A leucine on a helix of the target, a restriction endonuclease from Bacillota, lies against three side chains of the starting design, an 89-residue minibinder. The rest of the site spans helices, loops and short stretches of strand, and is rich in lysine and arginine. All structures here are computed, and the effect of each swap is inferred from those predictions rather than measured.

Target sequence: MSNAWLVRPEPHNINRITEFRDNNIIAIGWPNLDDLSHCSRETIKAKLKEPPYEYKSLKLGNAYATIDIFVNKMHVGDLVLVPNGSDIYFGRITSDYFYDRKFSSGQMGYPHQRNIDWLSNVSRTDLSMPLRKSLKVHRTVANLDKHFIEIDTLAKGEIYDEIIDQKSRTDNVENIVSVGYPLRHNFNVKFTIPKDTTKEEVERFSKFISTLYFNN

Starting binder sequence: MEERVLVVFIQKEDGEINATFVLFKKDGSIEVEAQTFVMEEEFEDNLEWLSFDDPVLPIEDENGEILKKLLKGLKNKKGVEFFNVKLED

Here is the predicted structure of the unmutated complex.
């Protein structure tokens, strides 16, 4: 089962969106950690407690949880959402975690990487409000699986229909009318229509409905 | 002497978890940090990581009233650090 992830483009507090896009990678910081391949949660925690990080308290817990996600929980085929201001970039992970010493200096700061195949991009205003709210979290990496359908749809370059995705949650009748029509015994047709639907729109919709005549 | 207590105030909204972590350290200092978790399983995993070092006491504070009273008492206290926390009068 594929997952969806938020990855912020500021490893080691430096915006690397250009490097991510040009080199087809995502990355996290902590450049003073060497290769973390095959490291357990306990090993990652121990390394963060040692110099030069010497993390304690909540900072320690947050750091190793983030690193563990990037190193151990992400898989090939997972979707990634990378926000950079008003731009939202979608990609798909194409490799396991790897360490590239070339990027381990303090000025580079992003040796912990995964390869990515970049897909579509959209404006932040093109996202649903629930997804935009989730992007406000104060985490470098976060699971976005509750938004997987939207992310997958947008990553394909398709339009996400928030109304269809939300039909099972709530019937918001503000500015809409719900219509029920008994088509036959034990079957009702249900649909919604804007309260300000014009006569011309109704006529056009009626013509469309007439085309739904299937094999009988 | 390493005993510390981590109290976590929890509010749930639209399937997301708003958590305020209050770490009472043995030297008497207090660390307060607010986080939002998109997925409940990420919150539970974060608590698991934290519980390796500290006993964790989660408190479901649905309305945020317990947390509000605590923060009011802490906002001017010496030895308290706040991270990502909105403080009110």
């Amino acid at each position: 089962m594929s997952n969806a992830w938020l990855v912020r483009p500021e490893p080691h507090n430096i915006n690397r969106i250009t490097e991510f896009r040009d080199n087809n990678i995502i990355a996290i910081g902590w450049p003073n950690l060497d290769d973390l391949s095959h490291c357990s949660r306990e090993t990652i925690k121990a390394k963060l407690k040692e110099p030069p990080y010497e993390y304690k308290s909540l900072k320690l817990g947050n750091a190793y949880a983030t690193i563990d996600i990037f190193v151990n929980k992400m898989h090939v085929g997972d979707l990634v959402l990378v926000p950079n201001g008003s731009d939202i970039y979608f990609g798909r992970i194409t490799s396991d975690y790897f360490y590239d010493r070339k990027f381990s200096s303090g000025q580079m700061g992003y040796p912990h990487q995964r390869n990515i195949d970049w897909l579509s991009n959209v404006s932040r205003t093109d996202l649903s409000m629930p997804l935009r709210k989730s992007l406000k979290v104060h985490r470098t990496v976060a699971n976005l699986d509750k938004h997987f359908i939207e992310i997958d749809t947008l990553a394909k370059g398709e339009i996400y229909d928030e109304i269809i995705d939300q039909k099972s949650r709530t019937d918001n009748v503000e500015n809409i009318v719900s219509v029920g029509y008994p088509l036959r015994h034990n079957f009702n047709v249900k649909f919604t229509i804007p309260k300000d639907t014009t006569k011309e729109e109704v006529e056009r919709f009626s013509k469309f409905i007439s085309t739904l005549y299937f094999n009988n | 002497m390493e005993e510390r207590v981590l109290v976590v105030f929890i509010q749930k909204e639209d399937g997301e978890i708003n958590a305020t972590f209050v770490l009472f350290k043995k030297d008497g200092s207090i660390e307060v940090e607010a986080q939002t978790f998109v997925m409940e399983e990420e919150f539970e995993d974060n608590l698991e990581w934290l519980s390796f070092d500290d006993p964790v006491l989660p408190i479901e504070d649905e309305n945020g009233e317990i947390l509000k009273k605590l923060l009011k008492g802490l906002k001017n206290k010496k030895g308290v650090e706040f991270f990502n926390v909105k403080l009110e009068d």

Each mutant is made from, and compared with, the best design so far, called the reference.

The W49D variant of the binder is predicted to lose affinity. Trp49, on the binder's first helix, rests against the target's Arg41, Tyr64, Ala65 and Asp68. With aspartate, no reliable binding mode emerges, perhaps because so small a side chain cannot cover this patch.

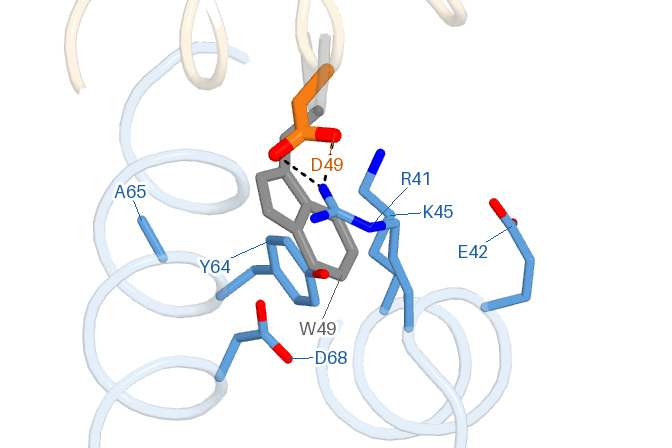
W49D near target Arg41, Tyr64, Ala65 and Asp68, with the old side chain gray, the new one orange and target residues blue. Here and below, any dashes link polar atoms that lie close in one sampled model; the text counts only contacts that most of the models share.

When D54Y is introduced, the modelled complex is tighter, and this mutant becomes the reference. The binder's loop residue Asp54 has no steady partner on the target, and tyrosine only grazes target Ser57. The benefit may be indirect: binder Glu31 gains a hydrogen bond to the backbone of target Leu58, and binder Glu16 settles against target Ser134.

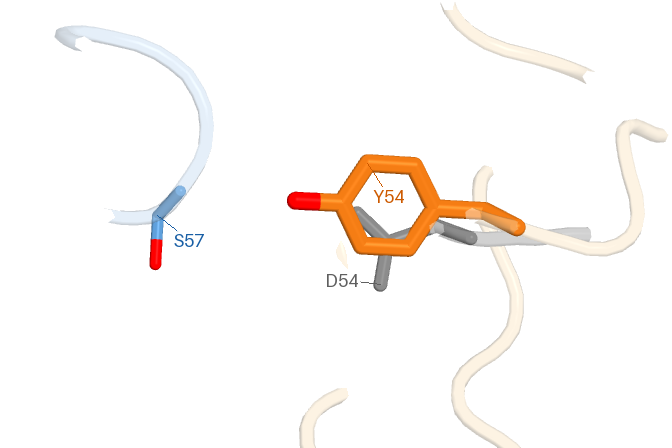
D54Y beside target Ser57.

Relative to the reference, E33R greatly weakens the predicted association. Glu33, on the binder's third strand, hydrogen-bonds to target Asn62, whereas the arginine mutant cannot be placed with confidence. A long cation is probably a poor substitute for a hydrogen-bond acceptor here.

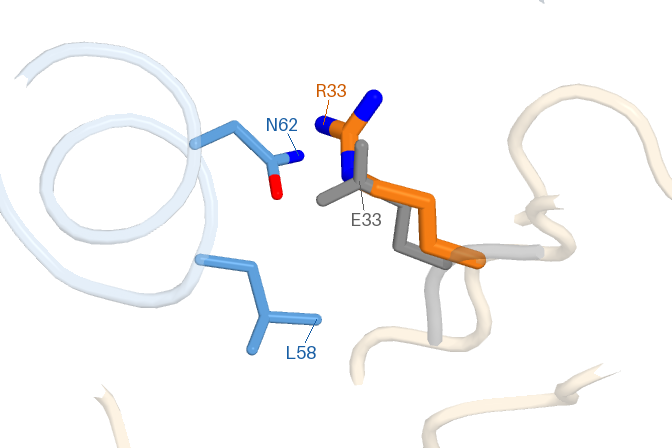
E33R with target Leu58 and Asn62.

E33D likely favors complex formation, according to the prediction, and is carried forward. Aspartate keeps the hydrogen bond to target Asn62, while binder Gln35 loses its own bond to that residue. The shorter carboxylate may fit the gap better, with less flexibility to give up.

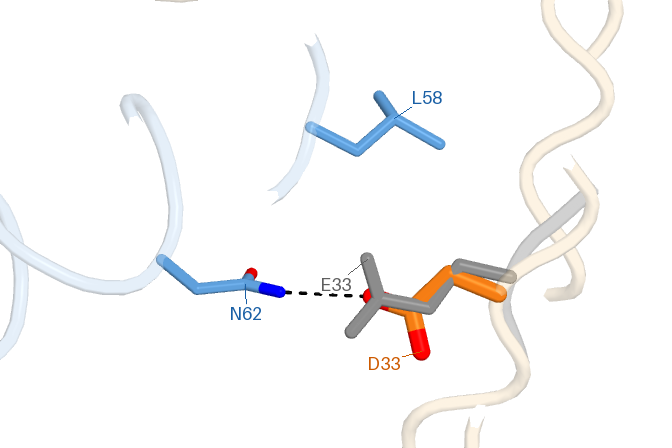
E33D with target Leu58 and Asn62.

The F21W change is expected to hurt binding badly. Phe21, on the binder's second strand, lies against target Leu58, as does tryptophan, and binder Gln35 regains its bond to target Asn62. These contacts do not explain the loss, though the larger ring may fit awkwardly.

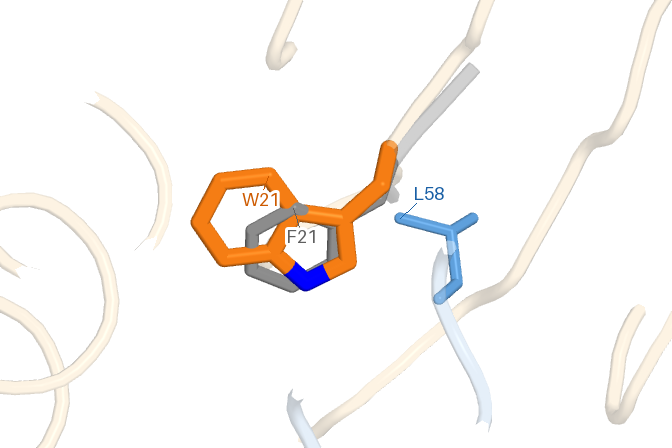
F21W against target Leu58.

Computed engagement of the target wanes sharply with M39A. From a binder loop, Met39 reaches across target Asn143, Asp145 and Lys146, while alanine meets only Asn143. New contacts elsewhere, including binder Trp49 against target Lys45, apparently cannot replace that coverage.

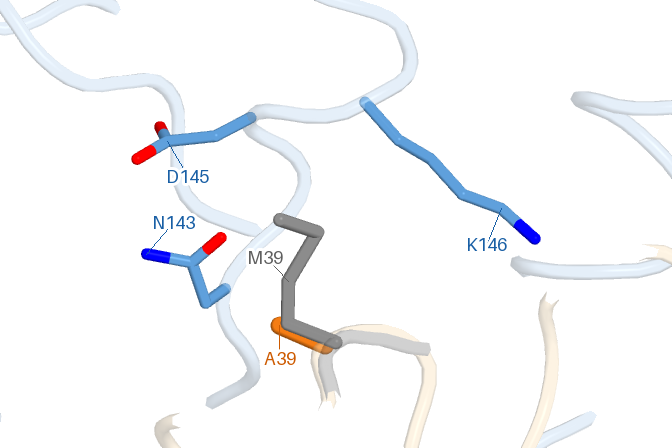
M39A with target Asn143, Asp145 and Lys146.

The V38S variant loses much of its predicted affinity. Val38, in the same binder loop, nestles among target Ser134, Leu144 and Lys146. Serine leaves the binder without a dependable placement, suggesting that this spot needs the compact nonpolar surface that valine supplies.

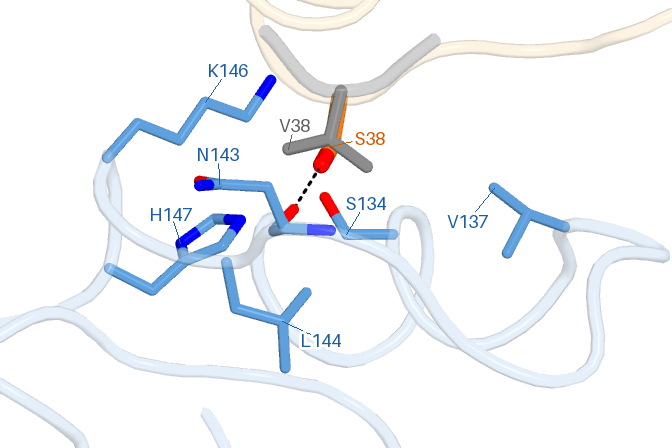
V38S among target Ser134, Leu144, Lys146 and their neighbors.

When D33S is introduced, the modelled complex is weaker. Serine touches target Leu58 but gives up aspartate's hydrogen bond to target Asn62. Binder Gln35 bonds to that asparagine instead, which seems an inadequate exchange.

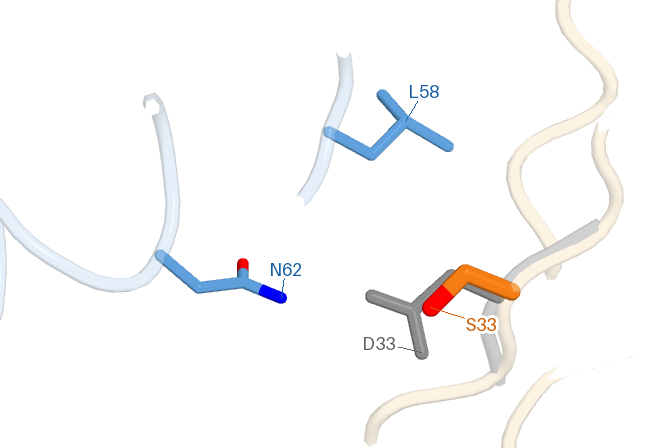
D33S with target Leu58 and Asn62.

Relative to the reference, E42R severely weakens the computed association. Glu42, on the binder's first helix, lies against target Asn143 and hydrogen-bonds to its backbone. The arginine mutant has no well-defined binding mode, plausibly because it removes an acceptor and brings positive charge toward target Lys73.

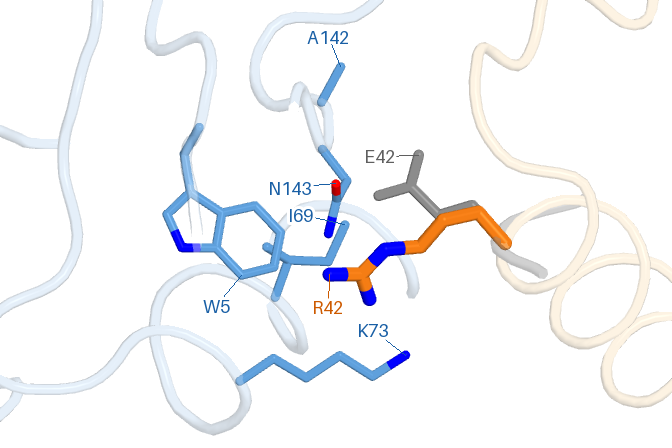
E42R laid onto the earlier design's pose, with target Trp5, Ile69, Lys73, Ala142 and Asn143.

D45W is predicted to strongly disfavor complex formation. One helical turn along the binder, Asp45 forms salt bridges with target Arg41 and Lys73. Tryptophan leans on the lysine but forms neither salt bridge, which probably accounts for the decline.

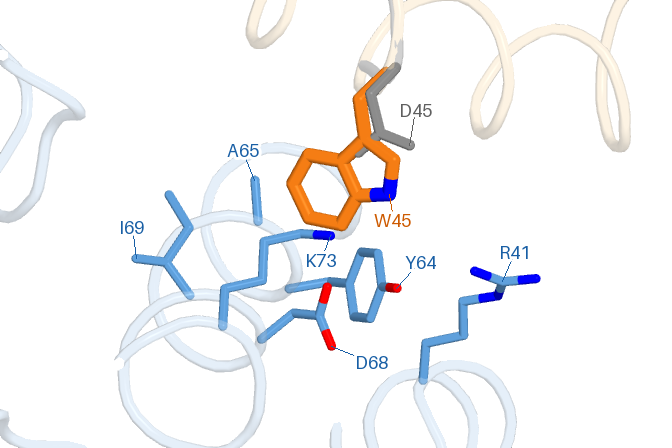
D45W with target Arg41, Tyr64, Asp68 and Lys73.

The V38W change does serious harm to predicted binding. Binder Val38 fits among target Ser134, Leu144 and Lys146, but with tryptophan no convincing arrangement of the complex appears. The indole is probably too bulky for this space. Taken with the serine mutant, this suggests that both size and nonpolar character matter here.

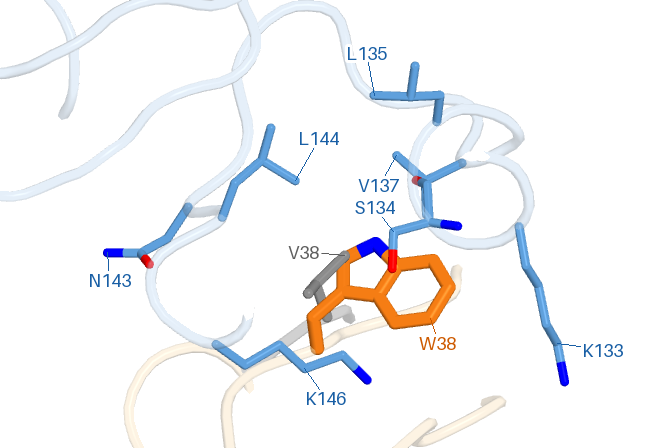
V38W laid onto the earlier design's pose, with target Ser134, Val137, Leu144 and Lys146.

Modelled engagement of the target intensifies greatly with F52K, and this mutant becomes the reference. Neither phenylalanine nor lysine at this position on the binder's first helix touches the target steadily, so the contacts leave the gain unexplained. Lysine may simply be better suited to the surface of an acidic helix.

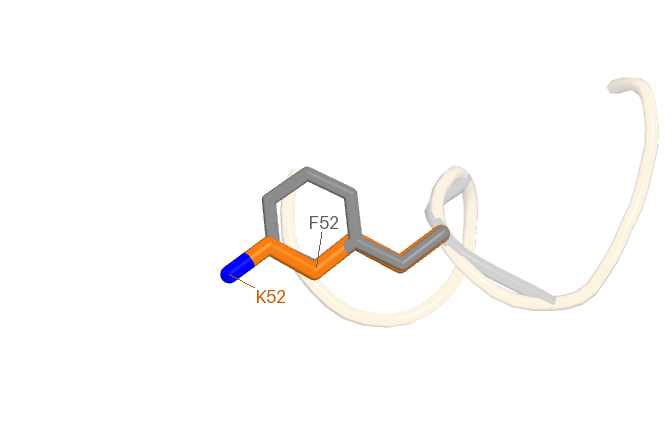
F52K, with no target residue close enough to be drawn.

The D33L variant suffers a large loss of predicted affinity. Leucine rests against target Leu58, but its side chain cannot make aspartate's hydrogen bond to target Asn62, which again pairs with binder Gln35. As with serine, contact with the target's leucine seems a poor trade for a carboxylate bonded to the asparagine.

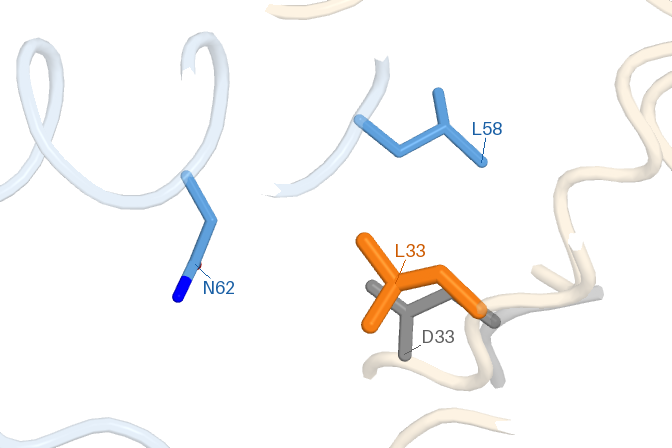
D33L with target Leu58 and Asn62.

When W49T is introduced, the computed complex is much weaker. In the reference, binder Trp49 covers target Arg41, Glu42 and Tyr64. Threonine still touches the tyrosine and hydrogen-bonds to the arginine, but no longer reaches the glutamate. The new bond apparently cannot make up for the broad face of the indole.

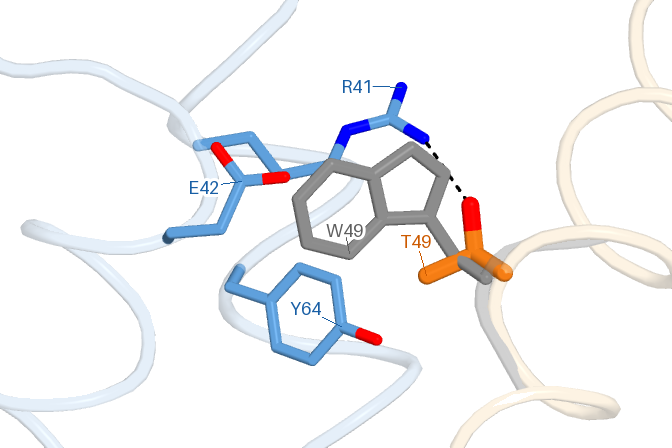
W49T with target Arg41, Glu42 and Tyr64.

Relative to the present reference, W49D greatly weakens the predicted association. Aspartate retains tryptophan's contacts with target Arg41 and Tyr64 and forms a salt bridge to the arginine, while binder Lys52 pairs with target Glu42. Binder Asp45, however, loses its own salt bridge to that arginine. The two aspartates may compete for one partner, leaving little to offset the missing aromatic surface.

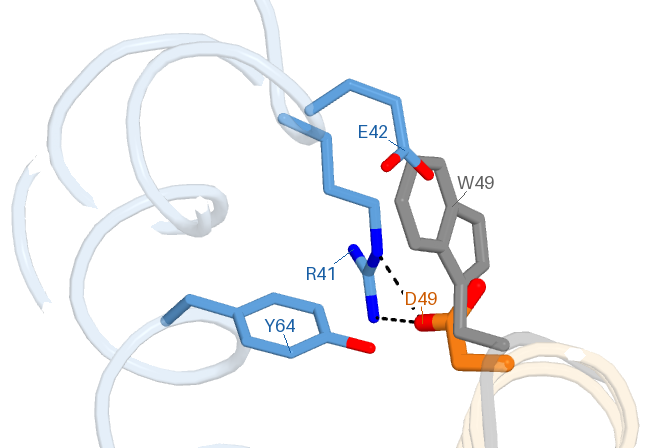
W49D with target Arg41, Glu42 and Tyr64.

F21I is expected to disfavor complex formation. Isoleucine lies against target Leu58 just as binder Phe21 does, so the contacts offer no explanation. Since tryptophan also falls short, phenylalanine may have the size and flat shape that best match this spot.

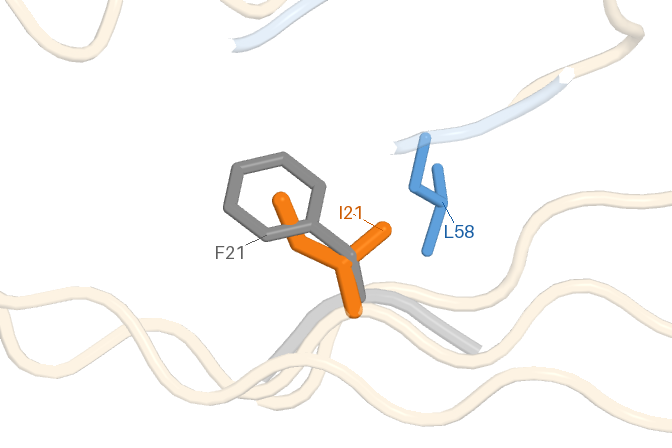
F21I against target Leu58.

The N46Y change hurts modelled binding. Asn46, on the binder's first helix, only brushes target Ala65. Tyrosine lies along target Gly61, Asn62 and Ala65 and hydrogen-bonds to the backbone of Asn62, while binder Gln35 gains a bond to target Arg139. The added contacts do not account for the loss, though accommodating the ring may strain the surrounding interface.

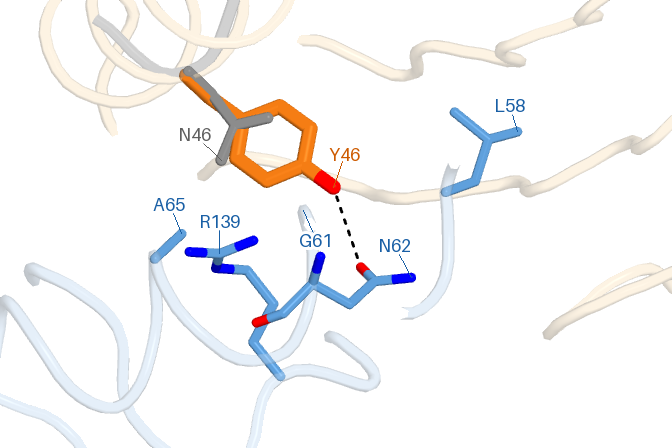
N46Y with target Leu58, Gly61, Asn62, Ala65 and Arg139.

Predicted engagement of the target falls steeply with E31G. Glu31, on the binder's third strand, hydrogen-bonds to target Ser57 and to the backbone of target Leu58. Glycine makes neither bond and scarcely reaches the leucine. The missing bonds are the likely cause, and glycine may also loosen the strand.

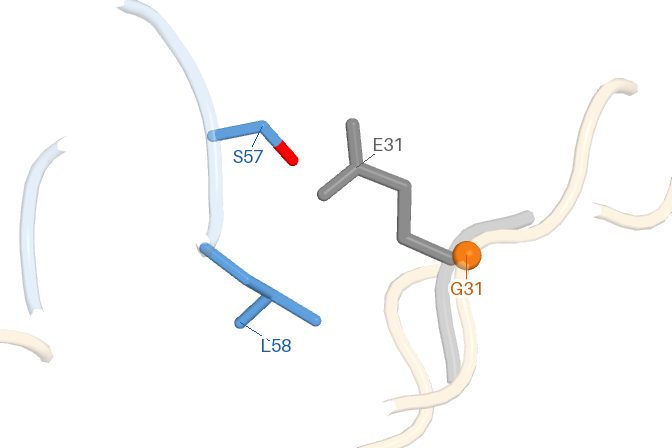
E31G with target Ser57 and Leu58.

The best design overall carries E33D+F52K+D54Y. It ranks far above the starting design in predicted binding, and its interface is modelled with confidence.

Final binder sequence: MEERVLVVFIQKEDGEINATFVLFKKDGSIEVDAQTFVMEEEFEDNLEWLSKDYPVLPIEDENGEILKKLLKGLKNKKGVEFFNVKLED

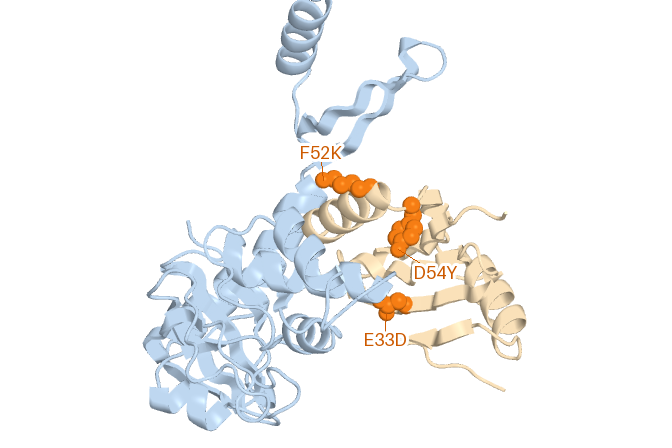
The whole final complex, with the target pale blue, the binder pale orange and the side chains of E33D+F52K+D54Y as orange spheres.

The predictions favor a binder that meets this largely basic site with well-placed carboxylates. Binder Glu31 bonds to target Ser57 and the Leu58 backbone, binder Glu42 to the backbone of target Asn143, and binder Asp45 to target Arg41 and Lys73. At binder position 33, facing target Asn62, aspartate is preferred to glutamate, while serine, leucine and arginine are all unfavorable.

Between these polar contacts, the models favor nonpolar side chains of particular sizes on the binder: Phe21 against target Leu58, compact Val38 beside target Leu144, long Met39 across target Asn143, Asp145 and Lys146, and broad Trp49 over target Arg41 and Tyr64. Lysine at binder position 52 and tyrosine at 54 are also favored, although they make little or no direct contact.

The swaps to avoid, by these predictions, are those that remove or reverse the charge of the four key carboxylates, shrink binder Met39 or Trp49, make position 38 polar, replace Phe21 with isoleucine, or put larger rings at positions 21, 38 or 46. Additional contacts alone do not ensure a better predicted complex.